The surface covered by the binder spans helices, short strands and loops of a SET domain-containing protein from the Parcubacteria group, and it mixes acidic side chains with aromatic and aliphatic patches. The binder is a 122-residue nanobody (VHH). All structures and changes in binding described here come from computation, not measurement.

Target sequence, possibly one domain of the protein: MARPHRPPQFKLRTRKSAAGIGLYAEEAIPKNRFVIEYWGKLVSDARAEKILGKYLFDLENGKHIAGGTRKNIARYINHSCRPNCESRTVGNRVYIFSIKKIKAGDELTYDYGEEYFDGFIKEVGCRCVKCA

Starting nanobody: QVQLVESGGGSAQPGGSLRLSCAVSGSIFRMTYVGWFRQAPGKQRELVARIARPYGKINYADSVKGRFTISRDNGWNTVYLQSNSLKPEDSAVYYCNVRNFYYRSGSYRDYWGQGTQVTVSS

Predicted starting complex, target first:
């Protein structure tokens, strides 16, 4: 088997957050570094629709990463209006990169988008540092 | 796939009412908007009203606030647009829309019905 995913570059830990379960840095992470891959089985758009979009990452090329395996701890990365990470799609792979310095103990977050936030997060209360 | 079938369009006098319905079938995601857009000749398609699933946030275009009401049945199988106090500028093809969001990427896919014509005489 070819290498199935790129391992995390830094020590990370899941733990309770205001939003349920989150992914946290256990050491400092410099700005603009690879942190973790969002990985899983590669599935078609048709298959993605049958599993109703759950834990799917759209590659915008007719395919998705089905990230529902427990080994994909990147699935625990929560939304923030002021994120410290972003996703970057390269080919059929999705990498999470830091976009600012992250301190040990900080939760990893990325922005899910304003339209997603407005309809699906804002009404139940945003759990990010700024909104909490 | 999502399939959408509109009904209830037609002609109305100014000040009249029409009730549009959209039958929704297929794979509706947990995180989705369901609603109505419209397009008049020579204009871009614009949002009229939509409901965000699962929590029920509603958005209306400013031009229809207080005159139009969007609703749905309990199962999200039908979405309605009650269009009151109709004006000639409400004349357009009305499209039912589902916007399914992929959880964790925030991207989406749109699905559209074929549209139903609403014509308000001047």
């Amino acid at each position: 088997m070819a290498r199935p995913h790129r391992p995390p570059q830094f020590k990370l830990r899941t733990r309770k957050s205001a939003a349920g379960i989150g992914l946290y840095a256990e050491e400092a992470i410099p700005k603009n570094r690879f942190v973790i891959e969002y990985w899983g089985k590669l599935v078609s758009d048709a298959r993605a629709e049958k599993i109703l979009g759950k834990y799917l990452f759209d590659l915008e090329n007719g395919k998705h990463i089905a990230g529902g395996t427990r080994k994909n701890i990147a699935r625990y990365i929560n939304h923030s209006c002021r994120p410290n990470c972003e996703s970057r799609t390269v080919g059929n792979r999705v990498y999470i990169f830091s976009i600012k310095k992250i301190k040990a103990g900080d939760e990893l977050t990325y922005d899910y988008g304003e339209e997603y936030f407005d309809g699906f997060i804002k009404e139940v209360g945003c759990r990010c540092v700024k909104c909490a | 796939q999502v399939q959408l079938v509109e009904s209830g369009g037609g002609s109305a006098q100014p000040g009249g009412s029409l009730r549009l319905s959209c039958a929704v079938s297929g794979s509706i995601f947990r995180m989705t908007y369901v609603g109505w857009f419209r397009q008049a000749p020579g204009k871009q398609r614009e949002l009229v009203a939509r409901i965000a699933r699962p929590y029920g946030k509603i958005n209306y275009a400013d031009s229809v606030k207080g005159r139009f009401t969007i609703s749905r049945d309990n199962g999200w199988n039908t979405v309605y647009l009650q269009s009151n106090s109709l004006k000639p500028e409400d004349s357009a093809v009305y499209y039912c829309n589902v916007r399914n969001f992929y959880y964790r990427s925030g991207s989406y896919r749109d699905y559209w019905g074929q549209g139903t014509q609403v014509t308000v005489s001047s």

Residues are numbered sequentially along each chain, not by an antibody scheme. At the start, the binder's CDR1 and CDR2 lie mainly against the target's Glu115–Val124 stretch, with CDR1 also reaching target Glu49–Gly53. CDR3 extends from target Glu115 across the Leu56–Asp58 strand and toward Tyr38 and Tyr112. Each candidate is made from the running best, initially this design, and compared with it.

## Candidate 1

Arg50→Leu, in CDR2, gives a poorer predicted binder. The arginine forms a salt bridge with target Glu115, which leucine, shorter and uncharged, cannot make. Loss of that pairing is the likely cost, although the variant cannot be placed on the target reliably enough to show what leucine does instead.

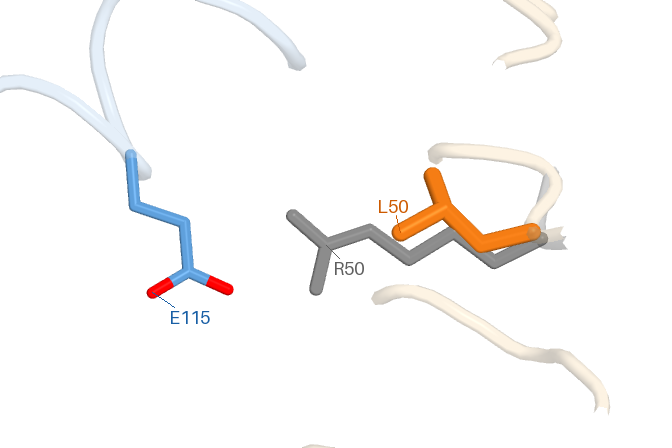
Arg50→Leu is laid onto the earlier design's pose near target Glu115, with the old side chain gray, the new one orange and target residues blue. Dashes in these pictures mark polar contacts in a single prediction; the text goes by what most predictions agree on, which may be fewer bonds.

## Candidate 2

Ile28→Leu/Phe29→Trp/Tyr33→Ile/Tyr55→Met scores below the running best. In CDR1, Ile28 only grazes target Leu52, whereas Phe29 rests against target Glu49, Leu52 and Gly53. Binder Tyr33 hydrogen-bonds to the backbone of target Glu115 and Gly119 and lies against Phe120. Binder Tyr55, in CDR2, covers target Phe120 and Val124. Replacing both tyrosines removes their rings and hydroxyls, which may matter, but the new pose is uncertain and no single edit can be blamed.

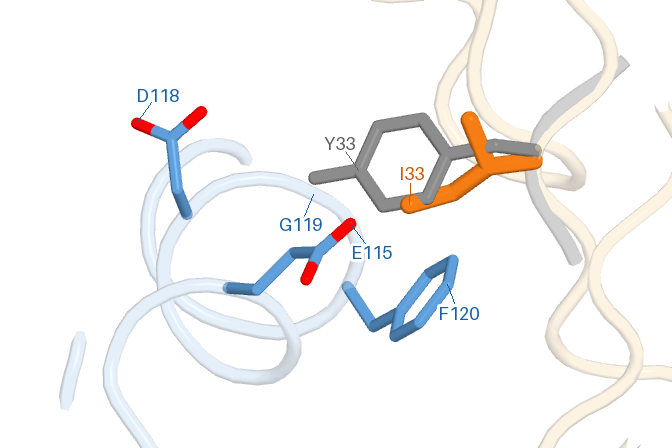
Tyr33→Ile is laid onto the earlier design's pose beside target Glu115, Asp118, Gly119 and Phe120.

## Candidate 3

With Ser27→Ala/Arg50→Gly/Phe101→Tyr/Arg104→Asn, predicted affinity falls sharply. Ser27 is peripheral, Arg50 pairs with target Glu115, and Phe101 of CDR3 sits against target Glu115, Tyr116 and Phe120. Arg104, also in CDR3, reaches among the target's Tyr38, Tyr55 and Tyr112, hydrogen-bonding to Tyr112 and to the backbone of Arg75 and Ile77. Asparagine is probably too short to span that aromatic pocket. This is a plausible contributor, though the edits are not separated and no dependable pose emerges.

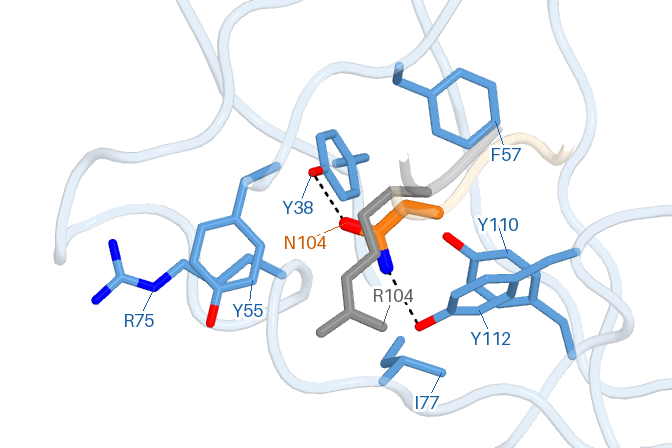
Arg104→Asn is shown with target Tyr38, Tyr55, Arg75, Ile77, Tyr110 and Tyr112.

## Candidate 4

Tyr33→Glu is computed to be strongly unfavorable. This lone CDR1 edit removes the ring lying against target Glu115, Gly119 and Phe120 and introduces a negative charge near target Glu115 and Asp118. The variant's placement is unresolved, but lost packing and charge repulsion together offer a reasonable explanation.

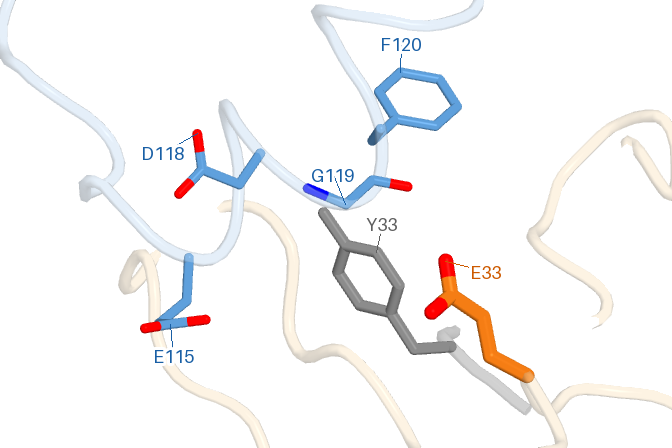
Tyr33→Glu is shown with target Glu115, Asp118, Gly119 and Phe120.

## Candidate 5

Phe29→Tyr/Tyr55→Glu is a poorer predicted binder than the running best. The CDR1 edit adds only a hydroxyl to the ring beside target Leu52 and Gly53. The CDR2 edit is more drastic, replacing the ring that covers target Phe120 and Val124 with a carboxylate, not far from target Glu123. Chemistry makes the second edit the likelier cause, but this candidate neither isolates it nor yields trustworthy contacts.

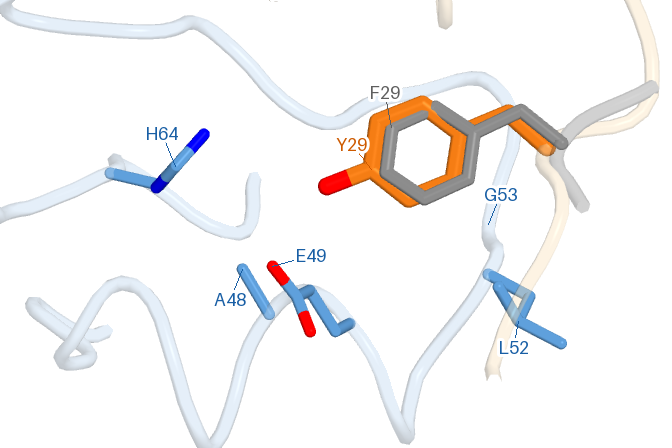
Phe29→Tyr is shown with target Ala48, Glu49, Leu52, Gly53 and His64.

## Candidate 6

Ser27→Arg leaves predicted affinity essentially unchanged. The serine, in CDR1, just brushes target Glu49 and Leu52. Arginine lies against Leu52 but forms no salt bridge with Glu49, so an added contact at this rim appears to be worth little. The edit is not kept.

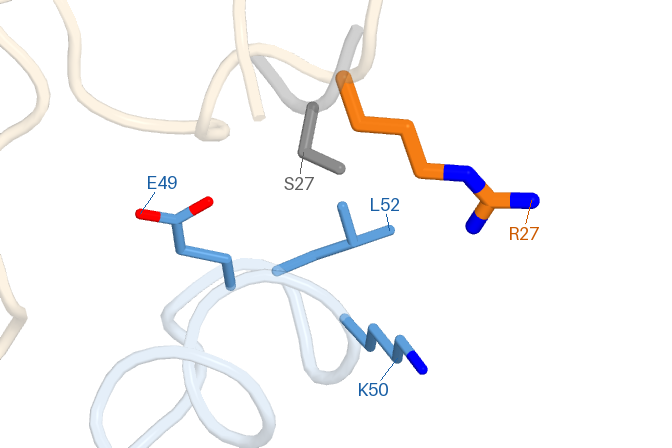
Ser27→Arg is shown with target Glu49, Lys50 and Leu52.

## Candidate 7

Arg99→Asp/Tyr103→Phe scores far below the running best. Both positions are in CDR3. Arg99 forms a salt bridge with target Glu115, so aspartate would turn an attraction into a repulsion. Tyr103 lies against the target's Lys54 and Tyr55 and makes main-chain hydrogen bonds with Gly53 and Leu56, all of which phenylalanine could in principle retain. The charge reversal is therefore the main suspect, although no reliable model of the complex confirms it.

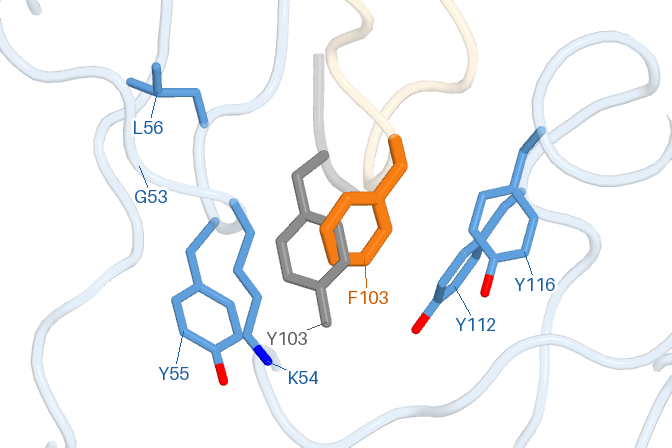
Tyr103→Phe is shown with target Gly53, Lys54, Tyr55, Leu56, Tyr112 and Tyr116.

## Candidate 8

Tyr55→Leu/Arg99→Pro/Tyr102→His/Tyr111→Asn brings a large drop in predicted affinity. In the running best, binder Tyr55 covers target Phe120 and Val124, and Arg99 pairs with target Glu115. Further along CDR3, Tyr102 rests on target Leu56, Asp58 and His64, while Tyr111 hydrogen-bonds to target Glu49. Each tyrosine becomes something smaller, and proline both removes a charge and constrains the base of the loop. With the pose undetermined, the loss cannot be apportioned.

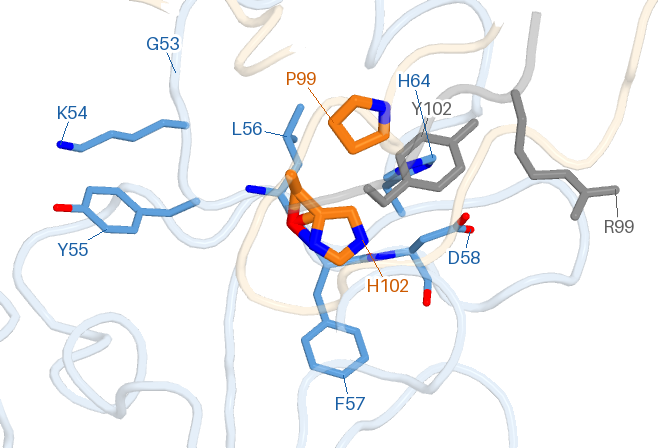
Tyr102→His and Arg99→Pro are shown with the target's Gly53–Asp58 stretch and His64.

## Candidate 9

Phe29→Val/Tyr33→Asn/Arg99→Tyr/Gly106→Lys is a much poorer predicted binder. The CDR1 edits remove the rings that meet target Leu52 and Phe120, and the loss of Arg99 again removes a salt bridge to target Glu115. Gly106, in CDR3, is in only marginal contact with target Tyr112 and Tyr116, but lysine there could crowd the interface or alter the turn. Any of these might contribute, and the variant has no well-defined placement.

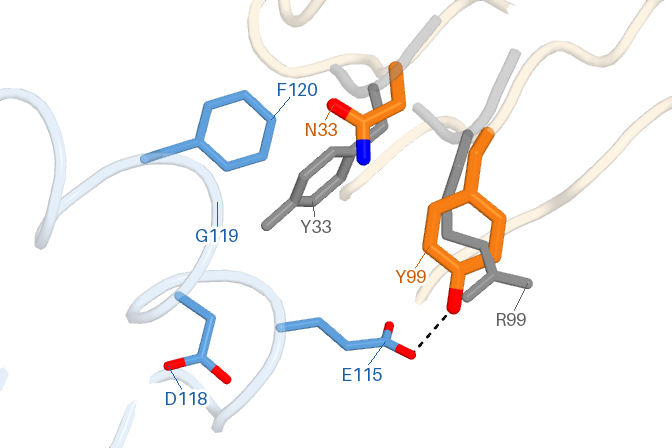
Tyr33→Asn and Arg99→Tyr are shown with target Glu115, Asp118, Gly119 and Phe120.

## Candidate 10

Phe29→Arg/Tyr33→Asn/Tyr55→Phe/Asn59→His is computed to be unfavorable. CDR1 again loses the rings facing target Leu52 and Phe120. The CDR2 edits look milder, since position 55 stays aromatic and Asn59 scarcely reaches target Asp118. Arginine at position 29 might in principle pair with target Glu49, but the modelled complex is too uncertain to show this or to explain the decline.

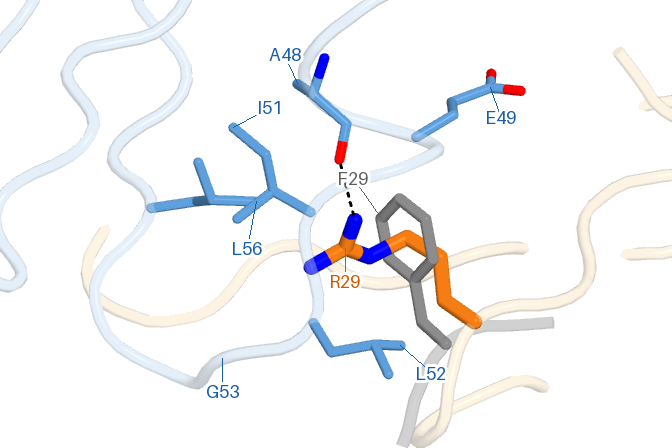
Phe29→Arg is shown with target Ala48, Glu49, Ile51, Leu52, Gly53 and Leu56.

## Candidate 11

Ala52→Val lowers predicted affinity. The alanine, in CDR2, fits against target Gly119 and Phe120, where the glycine lets the binder approach the main chain closely. Valine branches right next to its own backbone and may be the wrong shape for this spot. That is an inference from the starting contacts, since the variant gives no credible pose.

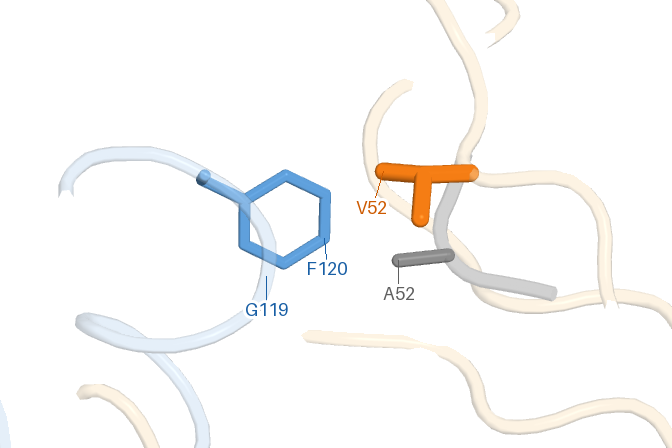
Ala52→Val is shown with target Gly119 and Phe120.

## Candidate 12

Met31→Phe/Ala52→Gly/Arg99→Phe/Phe101→His scores below the running best, which remains the starting design. Met31 of CDR1, Ala52 and Phe101 all touch target Phe120, and Met31 and Phe101 also meet target Tyr116. The edits rework this nonpolar cluster with a stiffer side chain, a possible gap and a more polar ring, while removing the Arg99 salt bridge to target Glu115. Their individual effects are unknown, as is the new arrangement.

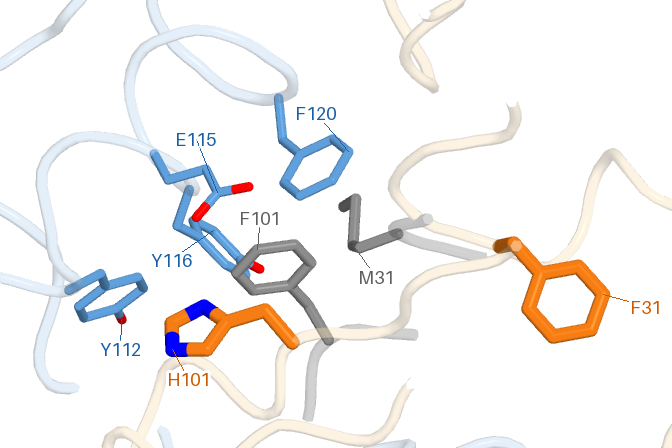
Phe101→His and Met31→Phe are laid onto the earlier design's pose near target Tyr112, Glu115, Tyr116 and Phe120.

## Candidate 13

Phe29→Tyr/Phe101→Leu is a better predicted binder and becomes the running best. Tyr29 stays against target Glu49 and Leu52 but no longer meets Gly53. Leu101 keeps target Glu115 and Phe120 while losing Tyr116.

Other contacts shift too. Binder Arg50 gains a salt bridge with target Asp118, and binder Lys57 trades its salt bridge to that residue for packing and a backbone hydrogen bond. Binder Gln1 loses its hydrogen bond to target Glu49, and binder Tyr55 leaves target Val124. Neither edited residue gains a contact, so the benefit may lie in how the loops settle. This candidate cannot divide the credit, but it suggests that Tyr29 was not the problem in candidate 5.

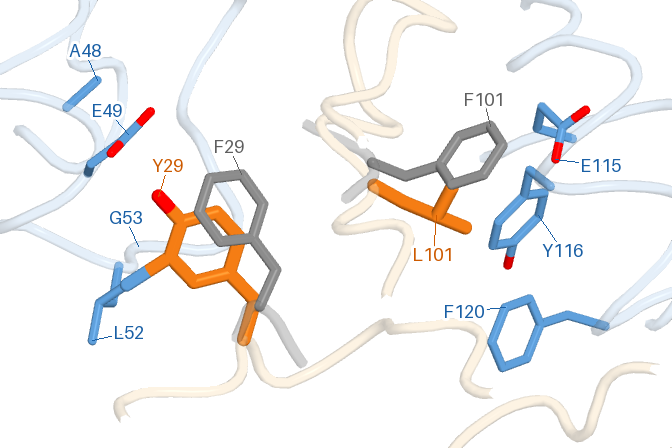
Phe101→Leu and Phe29→Tyr are shown with target Glu49, Leu52, Gly53, Glu115, Tyr116 and Phe120.

## Candidate 14

With Thr32→Ile/Ala52→Asn/Arg53→Thr/Lys57→Arg, predicted affinity rises, and all these edits are carried forward. In CDR1, Thr32 has no persistent contact, whereas isoleucine lies against target Gly119 and Phe120. In CDR2, Asn52 replaces alanine's packing with a hydrogen bond to the backbone of target Gly119, which valine's side chain could not offer. Thr53 gives up arginine's faint contact with target Phe120. Arg57 loses lysine's contacts with target Asp118 and Gly119 but forms a salt bridge with Glu123.

Elsewhere, binder Tyr29 now touches target Gly53 and hydrogen-bonds to its backbone, and binder Gln1 regains target Glu49. Binder Met31 leaves target Phe120, and binder Tyr33 loses its hydrogen bonds to target Glu115 and Gly119. The new nonpolar and polar pairings plausibly outweigh these losses, but the gain belongs to the set as a whole.

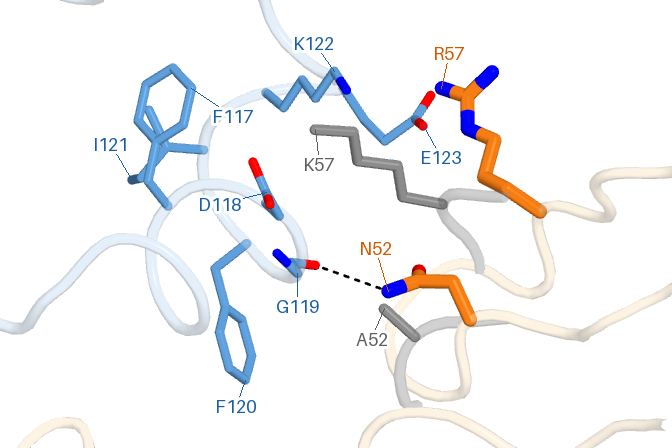
Lys57→Arg and Ala52→Asn are shown along the target's Phe117–Glu123 stretch.

## Candidate 15

Tyr103→Pro is computed to be favorable and joins the running best. By this stage the CDR3 tyrosine has different contacts from those at the start, lying against target Lys54, Tyr116 and Phe120. Proline keeps only Tyr116, so the contacts do not account for the gain. Its constrained backbone may help hold the loop between binder Tyr102 and Arg104 in a suitable shape.

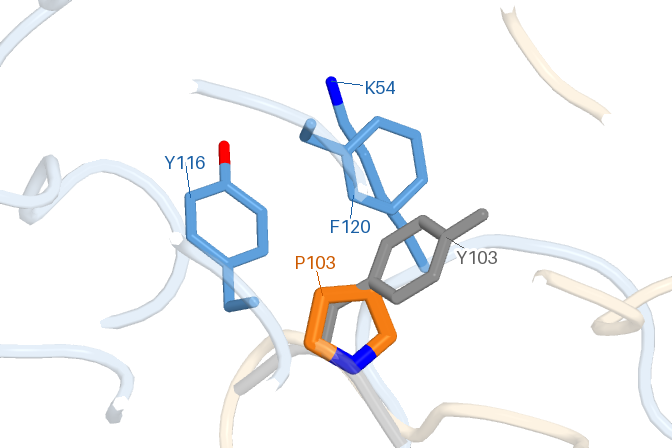
Tyr103→Pro is shown with target Lys54, Tyr116 and Phe120.

## Candidate 16

Leu101→Phe scores far below the running best. The leucine now fits against target Glu115, Tyr116 and Phe120, the same residues that phenylalanine met at the start, and restoring the ring leaves no dependable pose. The larger, flatter side chain may no longer fit now that binder Ile32 and Pro103 share this patch. The edit isolates a strong predicted preference for leucine, though only in this later background.

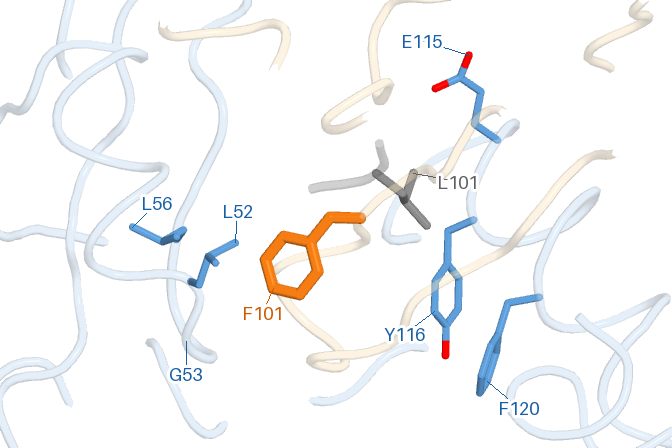
Leu101→Phe is shown with target Leu52, Gly53, Leu56, Glu115, Tyr116 and Phe120.

## Candidate 17

Tyr102→Ala makes a much poorer predicted binder. The tyrosine spreads across target Leu56, Asp58 and His64, as it does in the starting design, and a methyl group cannot cover that area. Although the variant's pose is unsettled, this single edit suggests that the ring is an important CDR3 anchor.

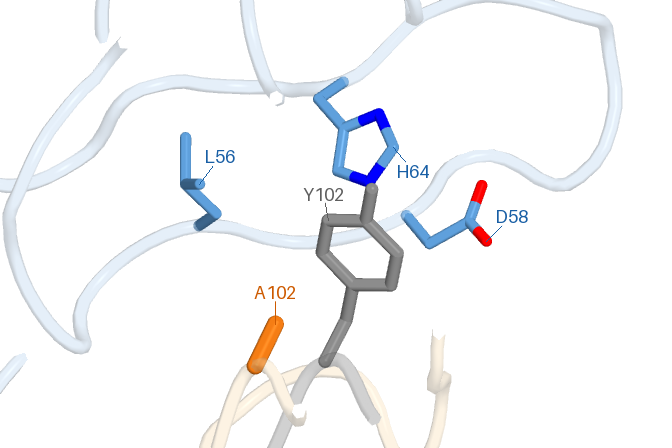
Tyr102→Ala is shown with target Leu56, Asp58 and His64.

## Candidate 18

Ile32→Leu/Pro54→Ile/Arg99→Glu/Leu101→Phe is computed to be strongly unfavorable. Binder Ile32 and Pro54, the latter in CDR2, both touch target Phe120, so their replacements could disturb the fit around that ring. Glutamate at position 99 would face target Glu115 with a like charge. The new contacts cannot be established, and because Leu101→Phe alone causes a large predicted loss, little can be concluded about the other edits.

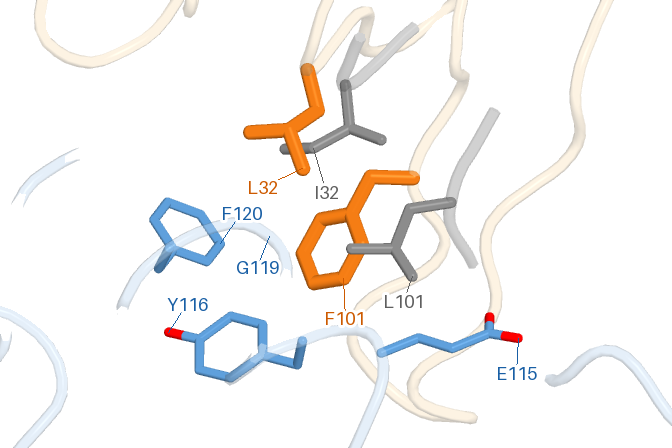
Leu101→Phe and Ile32→Leu are shown with target Glu115, Tyr116, Gly119 and Phe120.

## The final design

The overall best is candidate 15, which carries Phe29→Tyr/Thr32→Ile/Ala52→Asn/Arg53→Thr/Lys57→Arg/Phe101→Leu/Tyr103→Pro. It is a far better predicted binder than the starting design, and its modelled interface is of moderate confidence.

Final nanobody: QVQLVESGGGSAQPGGSLRLSCAVSGSIYRMIYVGWFRQAPGKQRELVARINTPYGRINYADSVKGRFTISRDNGWNTVYLQSNSLKPEDSAVYYCNVRNLYPRSGSYRDYWGQGTQVTVSS

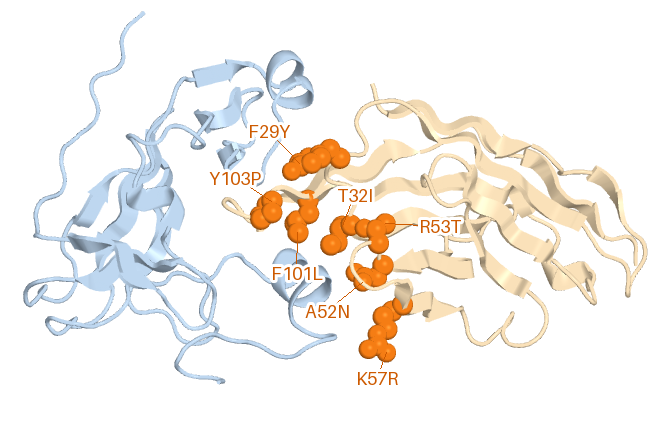
The whole final complex is shown with the target pale blue, the binder pale orange and the side chains that differ from the start as orange spheres.

## What the predictions favor

At the target's Tyr116, Gly119 and Phe120, the predictions favor closely fitted nonpolar side chains, supplied by binder Ile32, Pro54, Tyr55, Leu101 and Pro103. More bulk is not necessarily better here, since leucine outscores phenylalanine at 101 and proline outscores tyrosine at 103 in the later designs. Exposed target backbone is met by hydrogen bonds, from binder Asn52 to Gly119, Tyr33 to Asp118 and Tyr29 to Gly53. The support for Tyr29, Ile32 and Asn52 comes only from combined edits.

CDR3 appears to need a broad ring at 102 over target Leu56, Asp58 and His64. Its long Arg104 remains among target Tyr38, Tyr55 and Tyr112 in the final model, though it is never tested alone.

The target's acidic residues favor positive partners: binder Arg99 for Glu115, Arg57 for Glu123, and Arg109 for Asp45 and Asp58. Every candidate that replaces Arg99 scores lower, always alongside other edits. Arg50 is favored over leucine in the starting design, although it is not among the final contacts.

The predictions argue against acidic side chains facing the target's Glu115–Glu123 stretch, most clearly at binder position 33. They also disfavor valine at 52, alanine at 102 and a return to phenylalanine at 101, and they show no benefit from arginine at the rim position 27.